Side-chain changes in a minibinder against a nucleotidyltransferase domain-containing protein

The target is a nucleotidyltransferase domain-containing protein from uncultured Adlercreutzia sp.

Target sequence: MAKIEKRYPLSLSDEYLDRVIDSIVGAVDTEQIYVFGSYARGEETPASDLDLYVVTDDDRGRFKCMDDIAWALMWMDMPKDVLANTVEEFNTRRKTLSAVESMVDREGVLLYG

Starting binder sequence: VSQDARNFMPNFVALLLKKKAAGELDGEAMLARGKRVLRAGRFPESEVQEFERQMKPVIAEIQ

Structure prediction before any mutation:
Amino acid sequence: MAKIEKRYPLSLSDEYLDRVIDSIVGAVDTEQIYVFGSYARGEETPASDLDLYVVTDDDRGRFKCMDDIAWALMWMDMPKDVLANTVEEFNTRRKTLSAVESMVDREGVLLYG
Amino acid sequence: VSQDARNFMPNFVALLLKKKAAGELDGEAMLARGKRVLRAGRFPESEVQEFERQMKPVIAEIQ
């Protein structure tokens, strides 16, 4: 099998992930983007969501940001899920075992930032 | 139209149906937003117009 040097340790192509990044960065003021969940662990199936976490201090608020990002990603032909929060909330919650941000901290693959 | 534009339409329809089921569908607002999103994503205007052309009758049927 020919080796293709990939910028990201994900099963998706660099070009596809770059398009995802561009869509998110174009939609909201973006600090960081992570992939987490099964794609980050290499355990994905065709039915698996691409789980995305967006760190954003955009002043529209987290839920409006999540909605605007979800709209921006409608071109994607795969299941996906988008979470967002501020830099402050991400940094606080990544230290909290029960928070999804701690999972992002442990296993997340940084796409942008 | 590009493959990305073709992918956008089924997902947009799924969202229309979700909004209708919730009693929250505003077809005119949804169409306007879809066009803005495609423009912000740098889709050619020809693809934005094709999206509108295809989605108008779909919105009318769902609404």

All structures are computed, and each effect comes from comparing predicted interfaces rather than from measurement.

According to the model, K35L+G41Q likely enhances binding by a large margin. Both positions lie in the binder's second helix, and position 35 makes no stable contact before or after. G41 grazes target R19, whereas Q41 grazes target A72 and W75. Elsewhere, binder N7 gains packing against target M76, binder N11 a hydrogen bond to target K80, and binder K19 a salt bridge to target D67, while binder D4 loses its packing on target W75. The benefit may be indirect, and it cannot be assigned to either change alone. This variant becomes the working design.

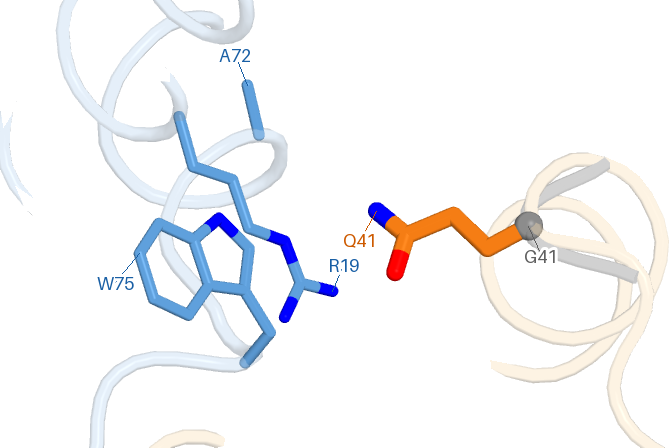
G41Q near target R19, A72 and W75, with the old binder laid onto the new pose, the old side chain gray, the new one orange and target residues blue. Each close-up shows one of several predicted models, with close polar atoms joined by dashes; some don't hold up in repeat predictions, and the text doesn't count them.

The predicted result for F12W+K19S is a severe setback. In the binder's first helix, F12 packs against target W71 and K19 pairs with target D67. The variant enlarges the aromatic ring and removes the positive charge, and the model can no longer place the binder reliably. There are thus no new contacts to show which change is responsible, and neither is kept.

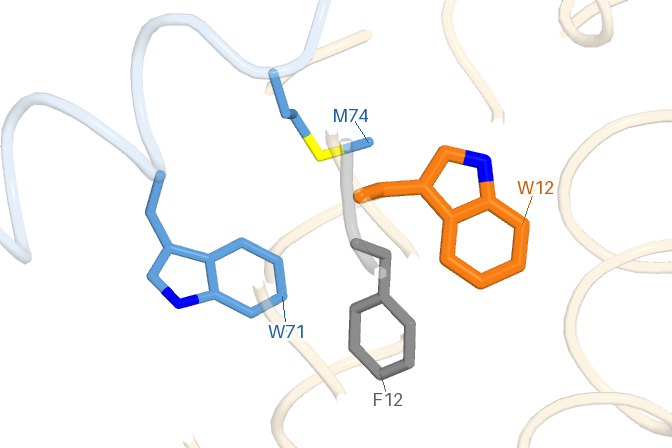
F12W with target W71 and M74.

Expected affinity with P57K is essentially unaltered. The position lies in the binder's third helix, where neither proline nor lysine holds a contact with the target. Binder D4 regains its packing on target W75, to no evident benefit, and the working design retains P57.

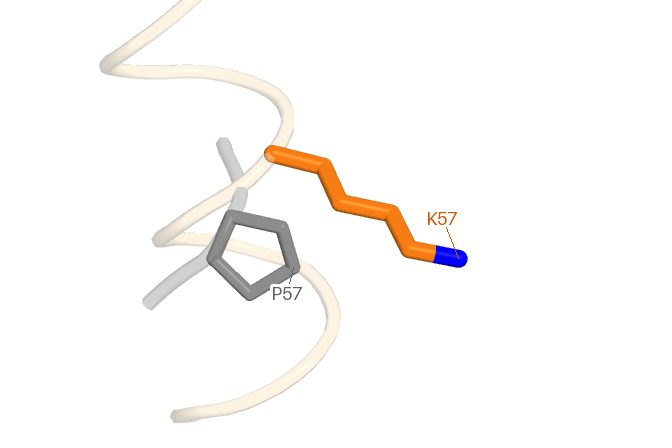
P57K, with no target residue near enough to draw.

When N11Q is applied, contact with the target should weaken sharply. N11, in the binder's first helix, hydrogen bonds to the backbone of M74 and M76 in a target loop. Glutamine still packs on M74 and bonds to target K80, but the backbone bonds disappear. Binder N7 also loses its hydrogen bond and packing with target W75, although binder Q41 now packs there. Glutamine offers the same amide on a longer side chain, which suggests that the loop needs this group at the reach of asparagine. The change is discarded.

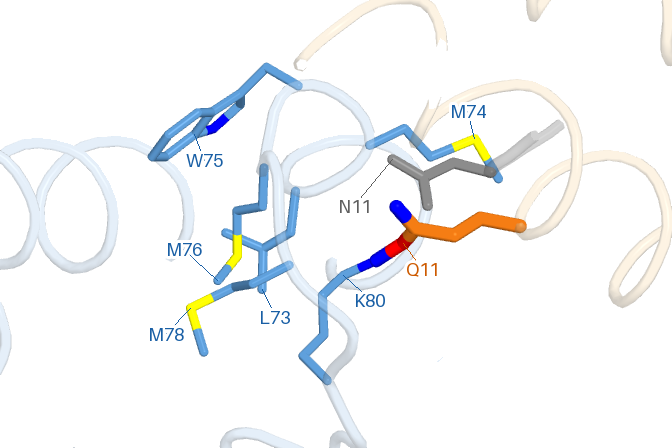
N11Q with target residues including M74, M76 and K80.

When R33S is introduced into the working design, predicted binding declines. R33, in the binder's second helix, forms a salt bridge with target D68 and packs on target W71, while lying close to the like charge of target K64. Serine keeps contact with W71 but loses the salt bridge, and binder F8 ceases to pack on target W75. The attraction to the acidic surface appears to be worth more than relief from K64, and R33 stays.

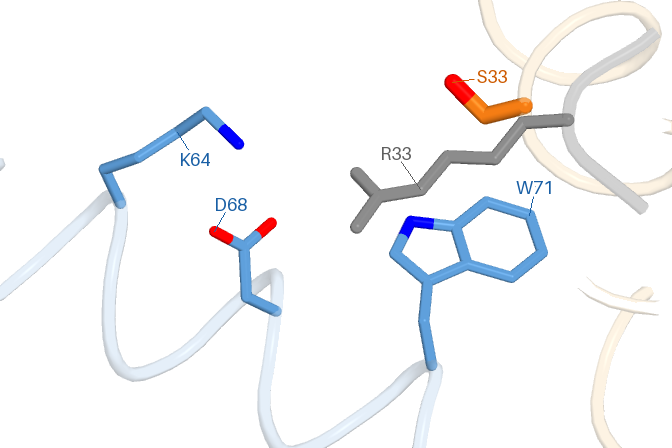
R33S with target K64, D68 and W71.

The model indicates that D4S+N11F likely diminishes binding greatly. Both changes remove polar groups that tie the binder's first helix to the target: D4 forms a salt bridge with target R19, and N11 hydrogen bonds to the target's loop backbone and K80. No dependable complex is obtained, so this variant cannot separate the two effects. It is not carried forward.

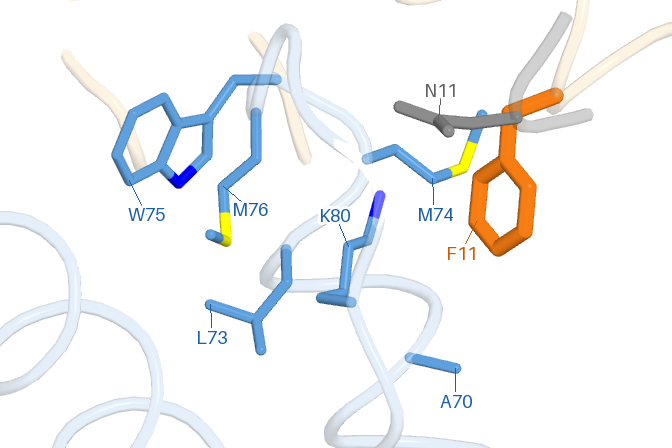
N11F, from D4S+N11F, with target residues including M74, M76 and K80.

N11F alone also amounts to a major predicted setback, again without a reliable placement of the binder. Phenylalanine cannot hydrogen bond to the backbone of target M74 and M76, and its ring may be too large for the site. This change is enough to account for the preceding result, which leaves the effect of D4S unknown. The working design keeps N11.

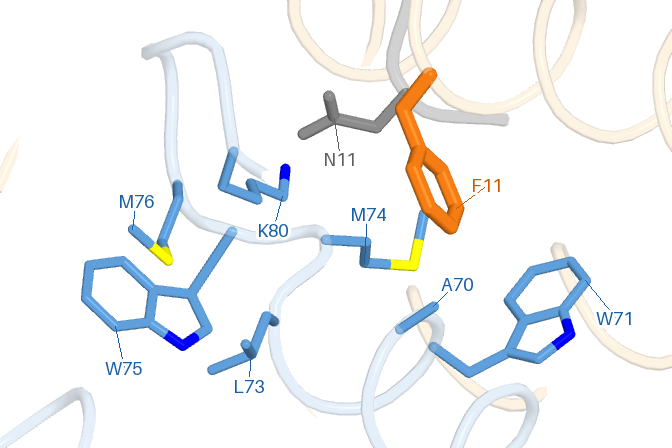
N11F with target residues including W71, M74, M76 and K80.

Predicted affinity with P10R is greatly improved. P10, in the binder's first helix, has no stable contact, and arginine only brushes target M76 and D77. The larger differences are nearby. Binder F8 gains a backbone-to-backbone hydrogen bond with target M74 and packing on target W71, and binder F12 now packs on M74. Meanwhile, binder N11, L15 and K19 lose their contacts with target K80, M74 and D67, respectively. Proline constrains a helix and lacks a backbone NH, so its removal may let this segment settle better against the target loop. A positive charge near D77 could also help, though no salt bridge forms. P10R joins the working design.

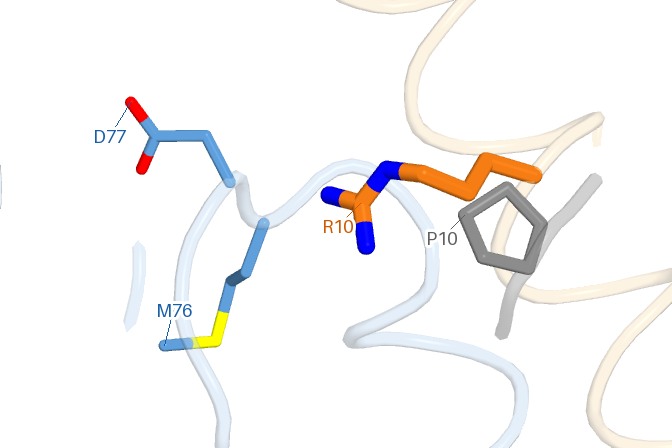
P10R with target M76 and D77.

With R33D applied, the interaction with the target should weaken. In the current working design, R33 forms salt bridges with target D67 and D68. Aspartate still packs on target W71, but it loses those bridges and brings a negative charge toward an acidic patch. As with serine, removing the positive charge near target K64 does not appear to compensate. The change is dropped.

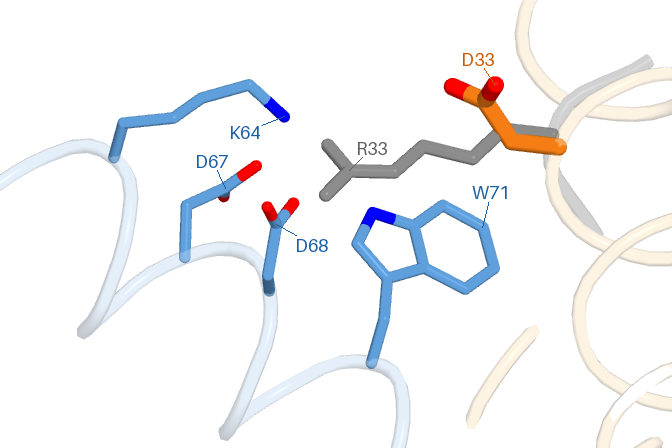
R33D with target K64, D67, D68 and W71.

On introducing N7L into the working design, computed binding falls steeply. N7, in the binder's first helix, hydrogen bonds to the backbone of target W75 and packs on W75 and D77. Leucine is similar in size but nonpolar, and retains only the D77 contact. Binder F8 also loses its backbone bond to target M74, and binder F12 its packing there. The asparagine amide probably helps hold this part of the helix in register with the loop, and it is retained.

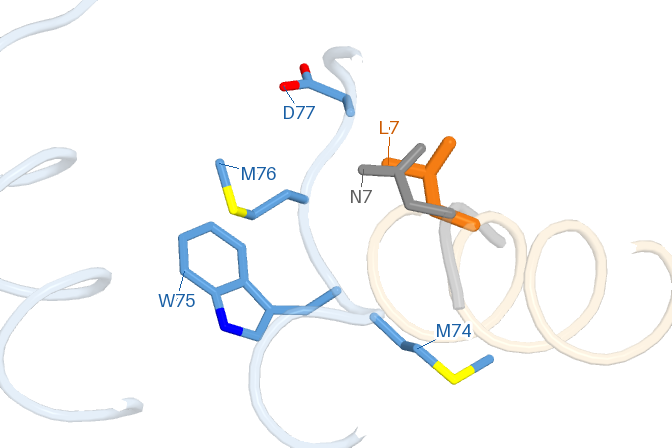
N7L with target M74, W75, M76 and D77.

By the model's account, M30W likely reduces binding. Methionine and tryptophan at this position in the binder's second helix both pack on target W71, so the larger ring finds no new partner, and binder F8 loses its own contact with W71. Flexible methionine may fit more easily among the side chains gathered around that residue. M30 remains in place.

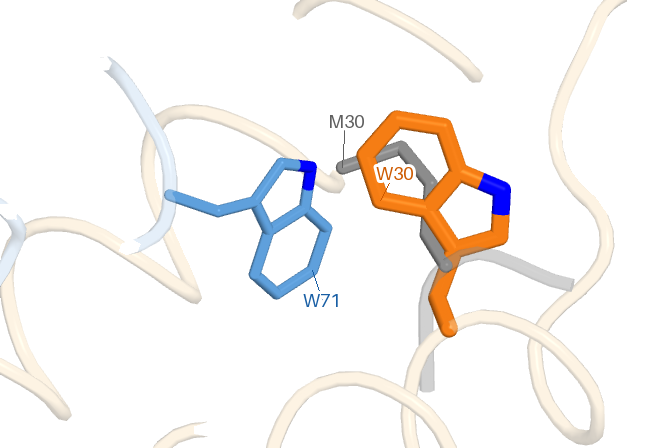
M30W with target W71.

The predicted result for Q41L is an improvement. In the working design, Q41 hydrogen bonds to the backbone of target A72. Leucine gives up that bond and packs against S23 on another target helix, while binder F8 loses its packing on target W71. Nonpolar packing appears to suit this site better than a polar group, perhaps because leucine costs less to remove from water. The working design now carries L41.

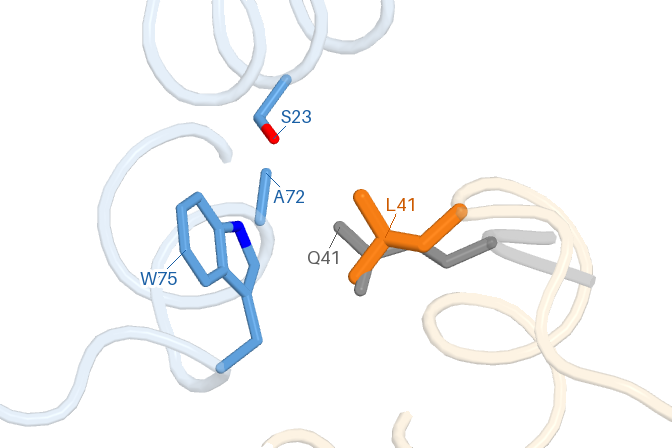
Q41L with target S23, A72 and W75.

Expected affinity with N7L+L15N is compromised. L7 packs on target W75 and D77 but cannot make the hydrogen bond to the W75 backbone. Farther along the binder's first helix, L15 packs on target W71, whereas polar N15 makes only glancing contact with W71 and M74. Binder F8 loses its backbone bond to target M74 and its packing on W75. The decline is milder than for N7L alone, but the working design has since changed, so the effect of L15N cannot be extracted. Neither change is adopted.

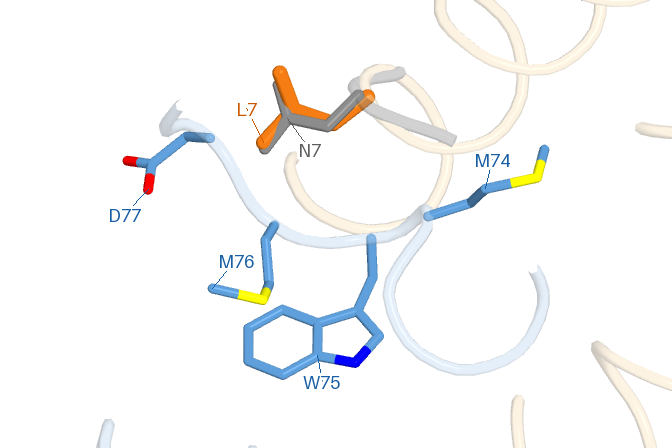
N7L, from N7L+L15N, with target M74, W75, M76 and D77.

When N11M is applied, the hold on the target should loosen considerably. Methionine packs on target M74 and M78 but cannot reproduce asparagine's bonds to the loop backbone. Binder D4 loses its contacts with target R19 and W75, and binder N7 its bond to the W75 backbone. A new hydrogen bond from binder K18 to the backbone of target K80 and a salt bridge from binder K19 to target D67 do not make up the difference. Together with glutamine and phenylalanine, this points to a need for a short amide at position 11, and N11 is kept.

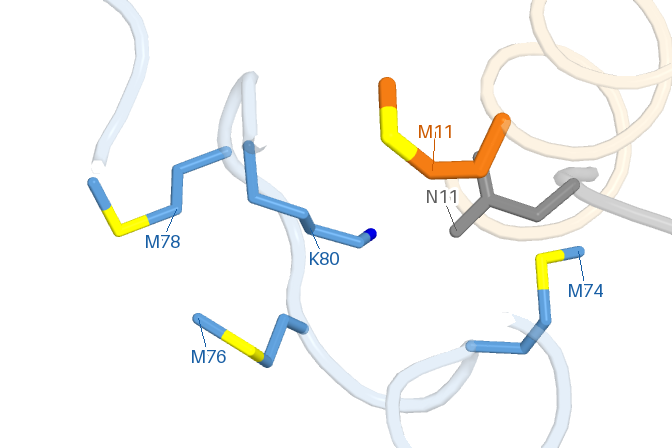
N11M with target M74, M76, M78 and K80.

Once F43Y enters the working design, predicted binding drops markedly. F43, in the loop after the binder's second helix, lightly touches target W75, and tyrosine has no lasting contact. Binder D4 and F8 lose their packing on W75, and binder F12 its packing on target M74. In exchange, binder N11 bonds to target K80, binder L15 packs on M74, and binder K18 pairs with target D81. The added hydroxyl may shift the binder away from W75, since the small direct contact hardly explains so large an effect. The variant is set aside.

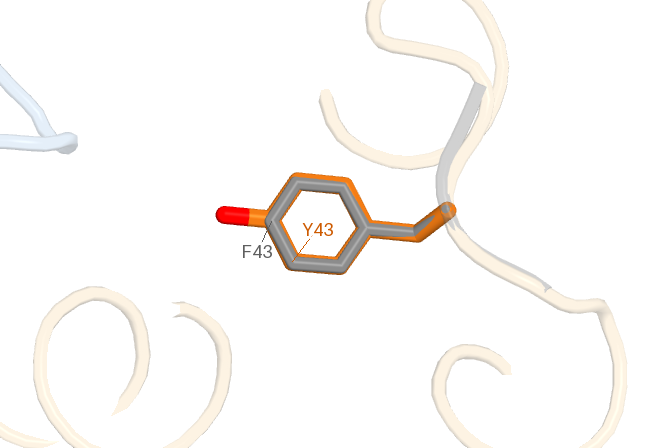
F43Y with the old binder laid onto the new pose and no target residue near enough to draw.

The model suggests that N7E likely impairs binding severely. Glutamate preserves the packing on target W75 and D77 but loses the hydrogen bond to the W75 backbone. Its carboxylate cannot donate a hydrogen bond and may be repelled by D77. Leucine lacks the same bond, so packing alone seems insufficient at this position. N7 is retained.

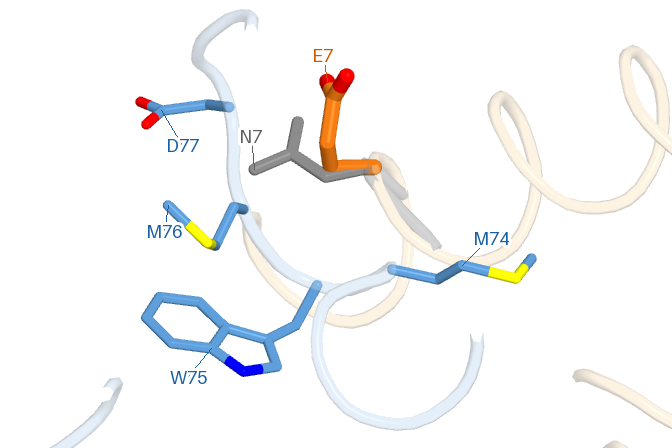
N7E with target M74, W75, M76 and D77.

F12M+L41A represents a large predicted setback. M12 packs on target W71 and M74 as phenylalanine does, while A41 loses the contact that leucine makes with target S23. That loss is the visible difference, but methionine may also cover the hydrophobic patch less well than a ring, and the two effects are not separated. Neither change is carried forward.

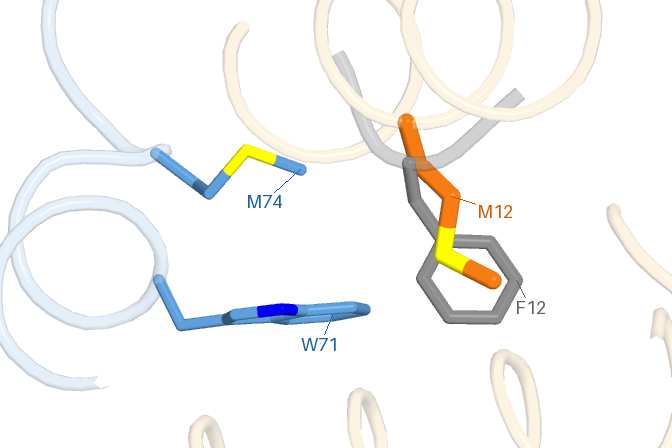
F12M, from F12M+L41A, with target W71 and M74.

Computed affinity with M55N is about the same. The position is in the binder's third helix, and neither residue has a persistent contact with the target, which fits the neutral result. The working design keeps M55.

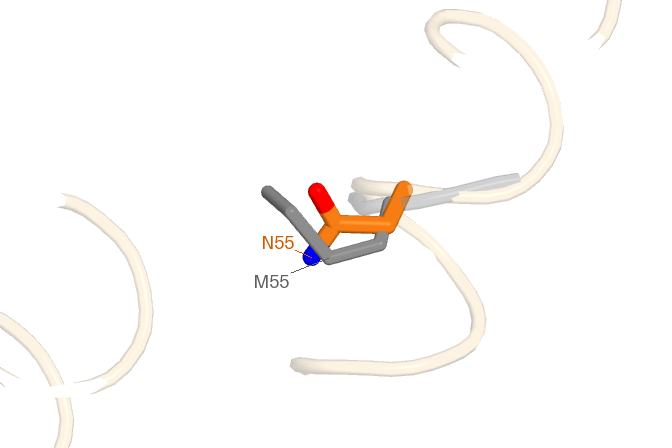
M55N, with no target residue near enough to draw.

When F12W is applied alone, contact with the target should persist largely unchanged. Tryptophan packs on target W71 and M74 just as phenylalanine does, so the site seems to accept a larger ring without rewarding it. This casts suspicion on K19S in the earlier pair, although that variant had a different background, in which binder K19 paired with target D67. F12 stays.

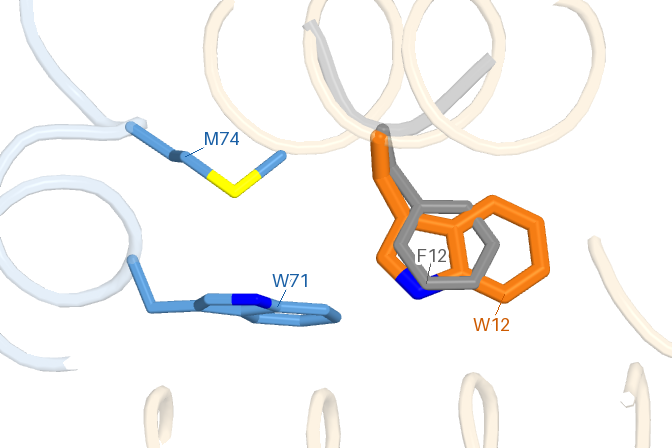
F12W with target W71 and M74.

The best design overall differs from the start by P10R+K35L+G41L, with position 41 reached by way of glutamine. It is predicted to bind far better than the starting binder, and its interface is modelled with confidence.

Final binder sequence: VSQDARNFMRNFVALLLKKKAAGELDGEAMLARGLRVLRALRFPESEVQEFERQMKPVIAEIQ

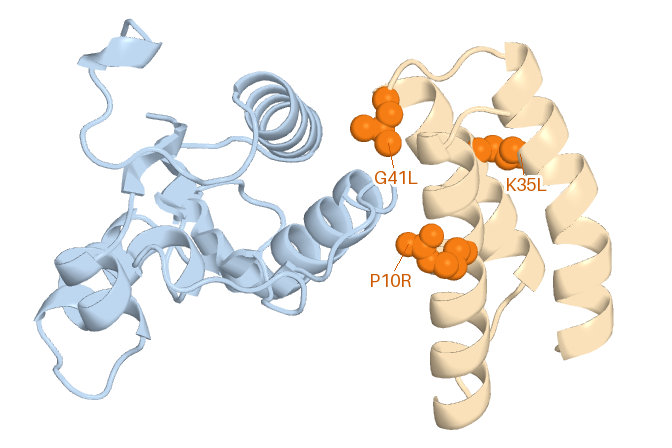
The whole final complex, with the target pale blue, the binder pale orange and the side chains that differ from the start as orange spheres.

Against this target, the predictions favor a binder that hydrogen bonds to the backbone of the M74 to M76 loop and surrounds W71 with nonpolar surface. Binder positions 7 and 11 call for asparagine, as every replacement tried at either lowers predicted binding. Binder F8 adds a backbone bond to target M74 and packs on M74 and W75, an arrangement seen with arginine in place of proline at position 10. Around target W71, binder F12, L15, M30 and V37 supply hydrophobic packing, with either phenylalanine or tryptophan acceptable at position 12. Binder position 33 favors arginine, facing target D67 and D68, and position 41 favors leucine against target S23. Binder D4 pairs with target R19, though its contribution is not isolated.

The predictions argue against longer or nonpolar side chains at binder positions 7 and 11, loss of the positive charge at 33, tryptophan at 30 and tyrosine at 43. The changes tried in the binder's third helix, away from the target, make little predicted difference.